The target was a bacterial DUF86 domain-containing protein, or possibly one domain of it, and the binder was an antibody Fv.

Target sequence: MDNEVVLNKLESLRRCLNRIQSKTPESYELLANDYDLQDIIVLNLERAIQTCVDIALHIISTQEINVPDTMSKAFFALTNAGLLNQETAERMAKAVGFRNTAVHAYQELDWQIIYSIITLRLDDFKAFAKQMYDLMEQQQPDKP

Starting binder: VH: QVQLQQPGTDLVKPGASVKLSCKASGYGLTNVLFHWVKQRPGQGLEWIGNINRRYIETNQNEKFKNKATLTVDKSSSTAYMHLSSLTSEDSAVYYCAITRGSKTYWGQGTTLTVSS VL: DIVMTQSQKFMSTSVGDRVSVTCKASQNVEKWLAWYQQKPGQSPKALIYSASKRYSGVPDRFTGSGSGTDFTLTISDVQSEDLTEYFCEQHITSRLTFGGGTKLEIK

Predicted starting complex, target first:
Amino acid sequence: MDNEVVLNKLESLRRCLNRIQSKTPESYELLANDYDLQDIIVLNLERAIQTCVDIALHIISTQEINVPDTMSKAFFALTNAGLLNQETAERMAKAVGFRNTAVHAYQELDWQIIYSIITLRLDDFKAFAKQMYDLMEQQQPDKP
Amino acid sequence: QVQLQQPGTDLVKPGASVKLSCKASGYGLTNVLFHWVKQRPGQGLEWIGNINRRYIETNQNEKFKNKATLTVDKSSSTAYMHLSSLTSEDSAVYYCAITRGSKTYWGQGTTLTVSS
Amino acid sequence: DIVMTQSQKFMSTSVGDRVSVTCKASQNVEKWLAWYQQKPGQSPKALIYSASKRYSGVPDRFTGSGSGTDFTLTISDVQSEDLTEYFCEQHITSRLTFGGGTKLEIK
């Protein structure tokens, strides 16, 4: 893997997650009634998901791993290679399902589901990020 | 390359337990899945489960969740499968295998005989 | 679970012939498909990974093809040592399932 590419993507992911957390309102009702807040959260959630897919695809491209047909399968490709645990792969694949819905049918978004993701499931993205960071560290030569 | 070493045979009595081992050697063993596969005489291959060496995460075929317990010793890259409450139905060859990337590497198998 | 089906349990062939063993998956497994050869009393020997790529040391008379749900192992110029059993296996989600096997027999 190219460590500079992975680090840049992990930092981008960190910024997206921080933005979501800083803009997460205290209740579902506040989210449902604020169009600007909705836009900020959906944009950063979509970016976070895409960044995770891009990290997975980068690792796949640098390893002897089958190229996946779909974005969600990228996480299972990493699990098959022993590089990501199964639970995190399953949760990340579900996150891709949300992104596909957001791209195709914005007004059909369920803001109750989005609120539950941003309040209860951001740790899934953090778990993915930690596993990718640990993998990158494992492959580095000696550090000063 | 990756090599998997399993004991060739084991003979045990009904009701006993056994711990089968699979020692991996070679390059690139930090991030592998250890799989266990059962094959009874004249039968096909049946997946028991796996364990991720790095994360110690297990996934099992529900059929075996109360029969087999999977562990791994990271320092020796040795996977273990504990089979409990043995019956004649457990007499089989038990293979270990490693998936790494898109490839799979197989051990020679341990022939387990459960007999009075 | 993803069911792997090898519809032919037995196939008759002759040395020098070309034979094709088929495998069908109940779901899209992309290219996460392997072929194994197993002789009586021996462990499975890996032939093909990623649907079409040969393992090192596997003769080029063994050819894998297909993706998704329909897969074929083709053996050209069958040798006497090839008259044994072949299994497909999928691992798209790291949970393995195997075909029931196809035994090649002398005609």

The site comprised the Gln63–Asp69 stretch, a helix and loop spanning Lys73–Glu87, and a helical face bearing Gln131, Asp134, Leu135 and Gln138. Binder residues are prefixed H: (heavy) or L: (light) and numbered sequentially along each chain; unprefixed residues belong to the target. No experiments stand behind these structures or binding outcomes; all are predictions.

## Design 1: H:Y55F

H:Y55F presumably made the binder superior to the starting design. In CDR-H2, H:Tyr55 had rested against Leu84, Asn85 and Gln131. Phenylalanine kept those neighbours and added Leu83, suggesting that this leucine-rich patch suited a ring without a hydroxyl. Elsewhere, H:Gly101 gained a backbone hydrogen bond with Ala81, while H:Arg54 lost its bond to Gln138. This became the running best.

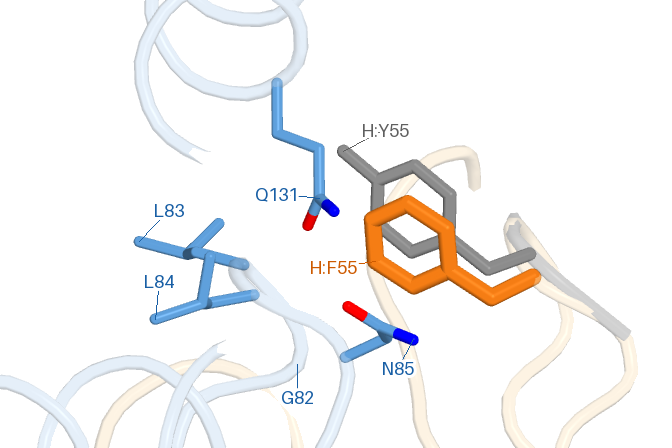
H:Y55F beside Leu83, Leu84, Asn85 and Gln131, with the old side chain gray, the new one orange and target residues blue. Here and below, any dashes link polar atoms that lie close in one sampled model; the description keeps to bonds found in a majority of the models.

## Design 2: L:E30T + L:W32F + L:S94A

With L:E30T + L:W32F + L:S94A introduced, the predicted verdict for binding was impairment. In CDR-L1, L:Glu30 had lain against Pro68 and Asp69, hydrogen-bonding to the Asp69 backbone and forming a salt bridge with Lys73. Threonine retained only contact with Asp69. The smaller ring at L:32 kept Asn66 and Ala77 but lost Ile65 and Asn80, and alanine at L:94, in CDR-L3, gave up serine's hydrogen bonds to Asn80. No single loss could be blamed, and the set was dropped.

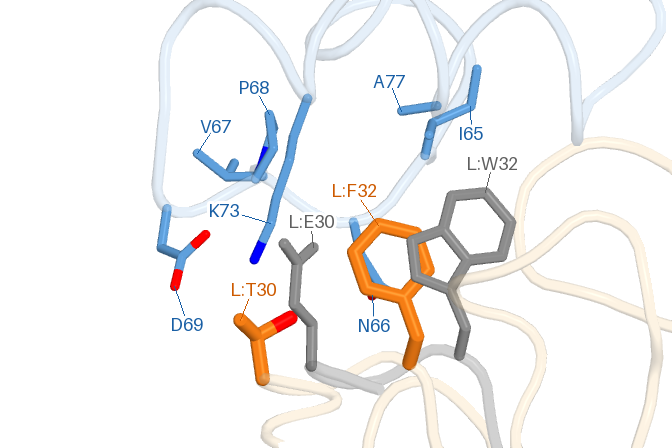
L:W32F and L:E30T near Asn66, Pro68, Asp69, Lys73 and Ala77.

## Design 3: H:G28Q + L:E30T + L:W32F

Following H:G28Q + L:E30T + L:W32F, the target was predicted to be bound far worse than by the running best. H:Gly28, in CDR-H1, had made no lasting contact, whereas both light-chain residues sat in the interface. The variant could not be placed reliably, so its new contacts were unknown. It was discarded.

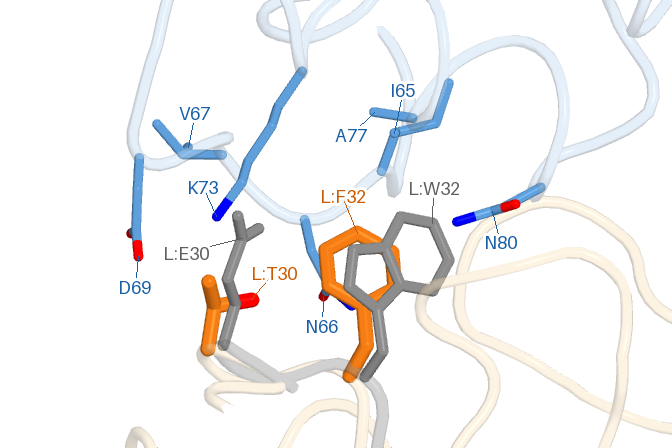
L:W32F and L:E30T laid onto the earlier design's pose, near Asn66, Asp69, Lys73 and Ala77.

## Design 4: L:E30T

L:E30T alone presumably made the binder far inferior to the running best, and left it without a dependable pose. Threonine is short and neutral, so it cannot replace glutamate's salt bridge with Lys73. That pairing and the backbone bond apparently outweighed any repulsion from Asp69. Why the same mutation cost less in design 2 remained unclear. L:Glu30 stayed.

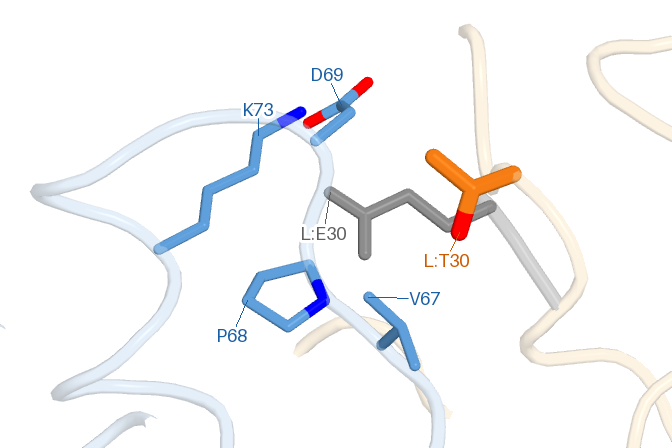
L:E30T beside Val67, Pro68, Asp69 and Lys73.

## Design 5: H:T58I

With H:T58I, the computed verdict was essentially no change. Neither threonine nor isoleucine at this CDR-H2 position held contact with the target, so the added hydrophobicity probably had nothing to act on. The running best stood.

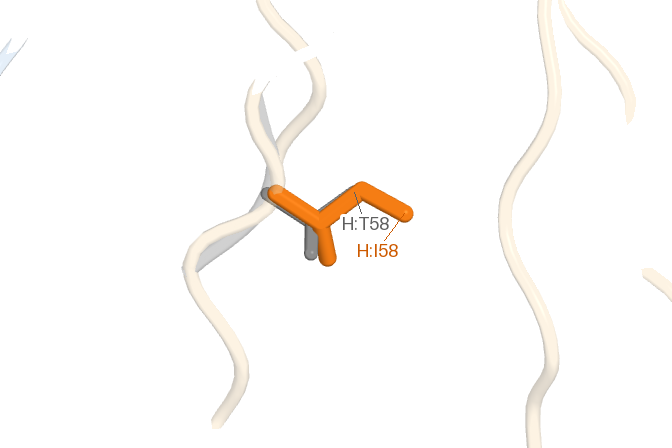
H:T58I, with no target residue close enough to be drawn.

## Design 6: H:K103L

After H:K103L, the target was expected to be bound about as well as by the running best. H:Lys103, in CDR-H3, had no persistent partner. Leucine only grazed Glu64, against which L:Tyr49 now settled. A marginal nonpolar contact with an acidic residue seemed to offer little, and lysine was kept.

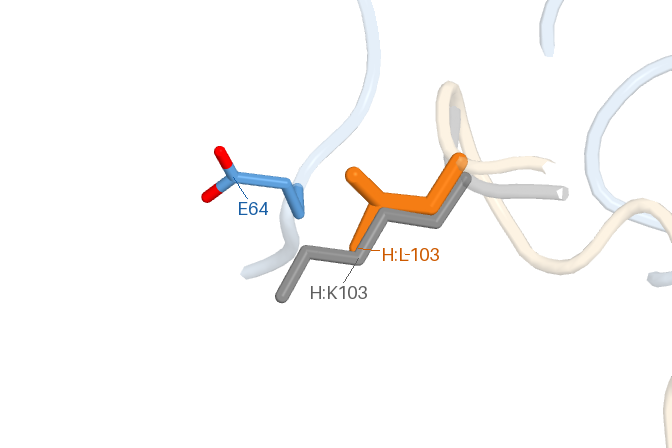
H:K103L near Glu64.

## Design 7: H:T99L

In modelled binding, H:T99L made the binder inferior to the running best. This CDR-H3 threonine had lightly touched Asn80, and leucine merely brushed Asn80 and Ala81. H:Asn52 gained a bond to the Gly82 backbone and H:Arg54 a salt bridge with Asp134, but the H:Gly101–Ala81 backbone bond disappeared. The bulkier side chain may have displaced the loop, and it was not retained.

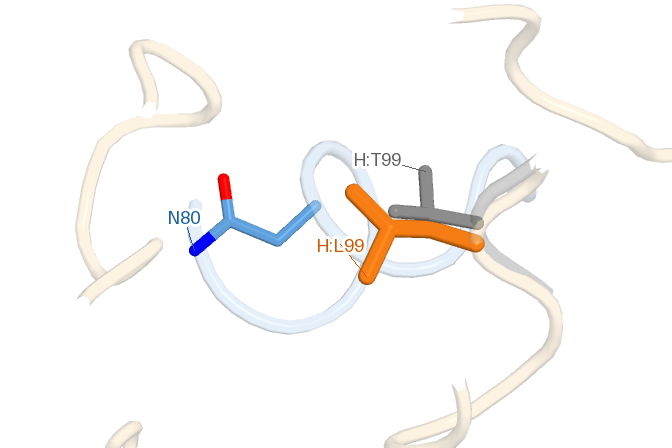
H:T99L near Asn80.

## Design 8: H:N31L

When H:N31L was introduced, the predicted verdict was severe impairment. H:Asn31, in CDR-H1, had leaned on Leu83 while hydrogen-bonding to Gln138. Leucine is similar in size but lacks the amide, and no credible complex emerged with it. The position probably needed a polar group able to reach Gln138, so asparagine stayed.

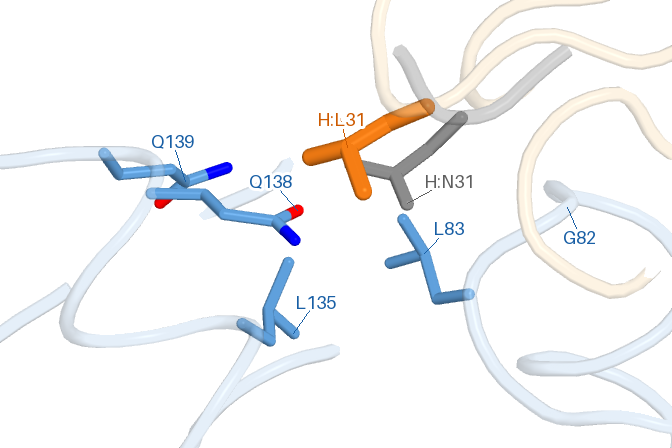
H:N31L among Gly82, Leu83, Leu135 and Gln138.

## Design 9: L:Y49N

Following L:Y49N, the target was predicted to be bound much worse than by the running best. This framework tyrosine had only skimmed Glu64, although it hydrogen-bonded to it in the starting design. So slight a contact did not explain why the variant's placement became uncertain; perhaps the ring supported neighbouring loops. Tyrosine was kept.

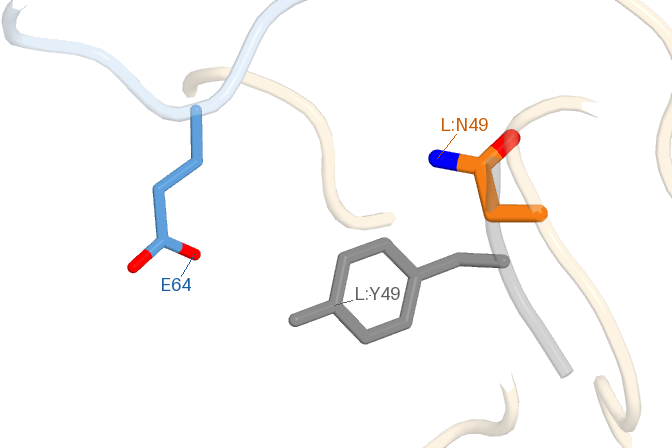
L:Y49N near Glu64.

## Design 10: H:N31F + H:N52W + L:S94A

H:N31F + H:N52W + L:S94A presumably left the binder far inferior to the running best, with no trustworthy pose. Phenylalanine removed the amide that bonded to Gln138, tryptophan added bulk where H:Asn52 in CDR-H2 had just reached Gly82, and alanine removed a hydroxyl that bonded to Asn80. The result echoed design 8, but the effects could not be separated. All were dropped.

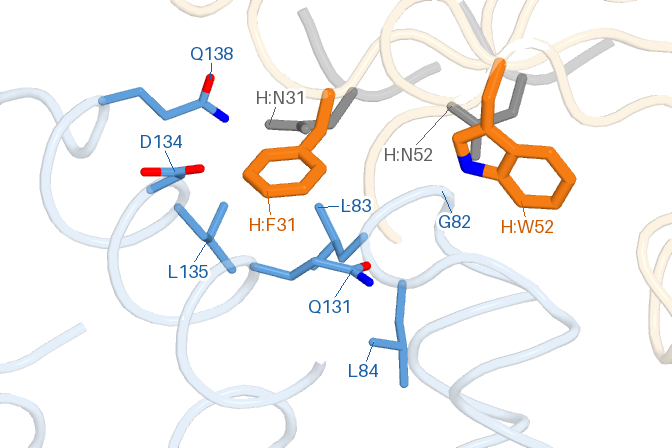
H:N31F and H:N52W near Gly82, Leu83, Leu84 and Gln138.

## Design 11: H:R54E

With H:R54E, the computed verdict was a large impairment. This CDR-H2 arginine had donated a hydrogen bond to the Gln131 backbone, and in designs 2 and 7 it paired with Asp134. The glutamate variant found no convincing position on the target, plausibly because a carboxylate could not donate that bond and would repel Asp134. Arginine stayed.

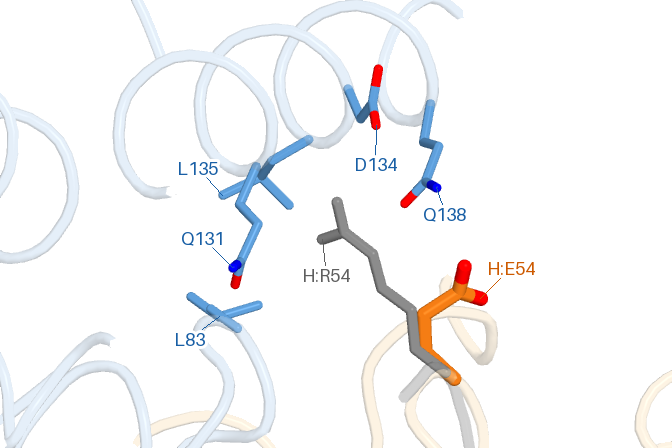
H:R54E near Gln131, Asp134, Leu135 and Gln138.

## Design 12: L:K31G + L:W32F + L:S94A

Following L:K31G + L:W32F + L:S94A, the target was predicted to be bound better than by the running best. L:Lys31 had bonded to Asn66 through its backbone, which glycine also did. L:Phe32 kept Asn66 and Ala77, exchanging Ile65 and Asn80 for Pro68. Both L:Ala94 and L:His91 lost hydrogen bonds to Asn80. On the heavy chain, H:Arg54 traded Gln131 for the Asp134 salt bridge, H:Glu57 bonded to Asn85, and H:Leu33 met Gly82, although H:Phe55 left Leu83.

Design 2 shared two of these mutations, so keeping L:Glu30, introducing glycine, or both apparently made the difference. No mutation was tested alone, and all three entered the running best.

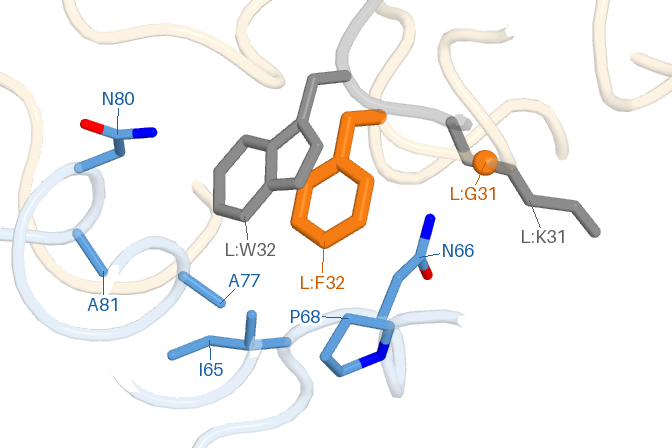
L:W32F and L:K31G beside Ile65, Asn66, Pro68 and Ala77.

## Design 13: H:N31S + H:N52S + H:G101L

H:N31S + H:N52S + H:G101L presumably made the binder far inferior to the running best. The shorter serine at H:31 lost the Gln138 hydrogen bond and only brushed its surroundings, while H:Ser52 lost touch with Gly82. In CDR-H3, leucine replaced glycine's backbone bond to Ala81 with packing against Gln63 and Ile65. L:Glu30 and L:Phe32 also slipped off Pro68, suggesting a wider shift that could not be assigned to one mutation. The set was discarded.

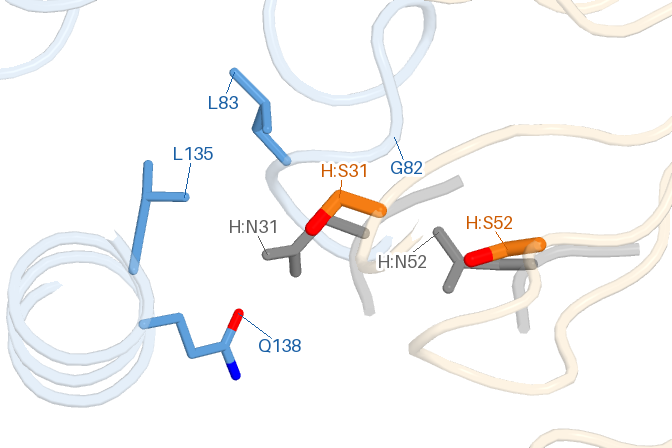
H:N31S and H:N52S near Gly82, Leu83, Leu135 and Gln138.

## Design 14: H:T104F

With H:T104F introduced, the predicted verdict was improvement. Neither residue at this CDR-H3 position made steady contact with the target, but H:Thr99 now packed against Ala81. The ring may have helped position the loop, although the contacts did not establish this. The mutation was carried forward.

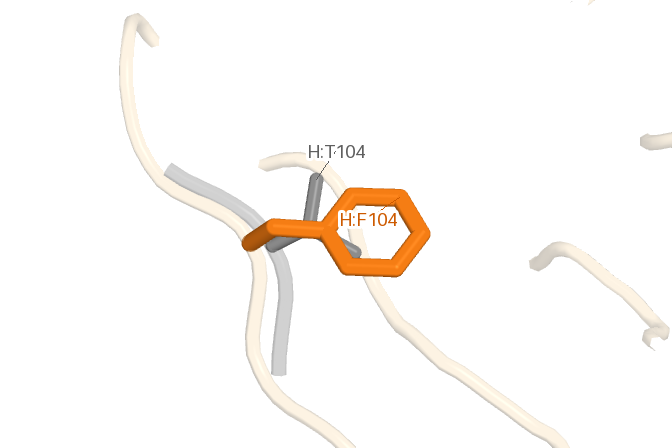
H:T104F, with no target residue close enough to be drawn.

## The resulting binder

Design 14 was the best overall, combining H:Y55F + H:T104F + L:K31G + L:W32F + L:S94A. It had a well-defined modelled interface and was predicted to bind far better than the start.

Final binder: VH: QVQLQQPGTDLVKPGASVKLSCKASGYGLTNVLFHWVKQRPGQGLEWIGNINRRFIETNQNEKFKNKATLTVDKSSSTAYMHLSSLTSEDSAVYYCAITRGSKFYWGQGTTLTVSS VL: DIVMTQSQKFMSTSVGDRVSVTCKASQNVEGFLAWYQQKPGQSPKALIYSASKRYSGVPDRFTGSGSGTDFTLTISDVQSEDLTEYFCEQHITARLTFGGGTKLEIK

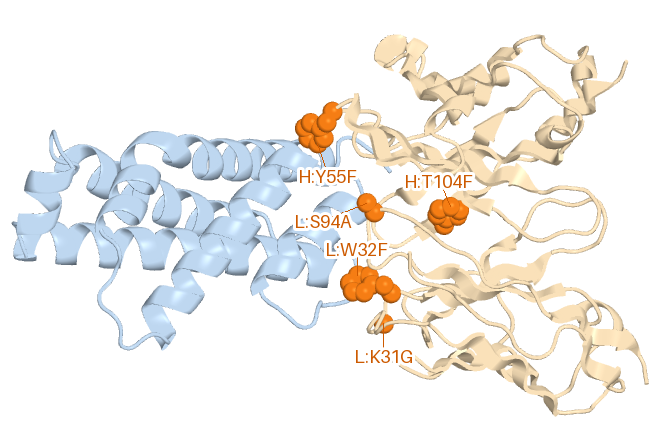
The final complex, with the target pale blue, the binder pale orange and side chains differing from the start as orange spheres.

## What the target wanted

The predictions favored keeping three polar anchors: glutamate at L:30 for Lys73, arginine at H:54 near Gln131 and Asp134, and asparagine at H:31 for Gln138. They favored phenylalanine at H:55 against Leu84, tyrosine at L:49 near Glu64, and phenylalanine at H:104, away from the target. Phenylalanine at L:32, against Asn66, Pro68 and Ala77, was favored only together with L:Gly31 and L:Ala94. H:Glu57 and H:Asn59 bonded to the Asn85–Glu87 segment, and L:Ser50 to Asn66, but these were never varied.

The predictions argued against removing the charge at L:30, reversing it at H:54, replacing the H:31 amide, shrinking L:Tyr49 to asparagine, or enlarging H:Thr99 to leucine. Aliphatic side chains at H:58 and H:103 brought no clear predicted gain.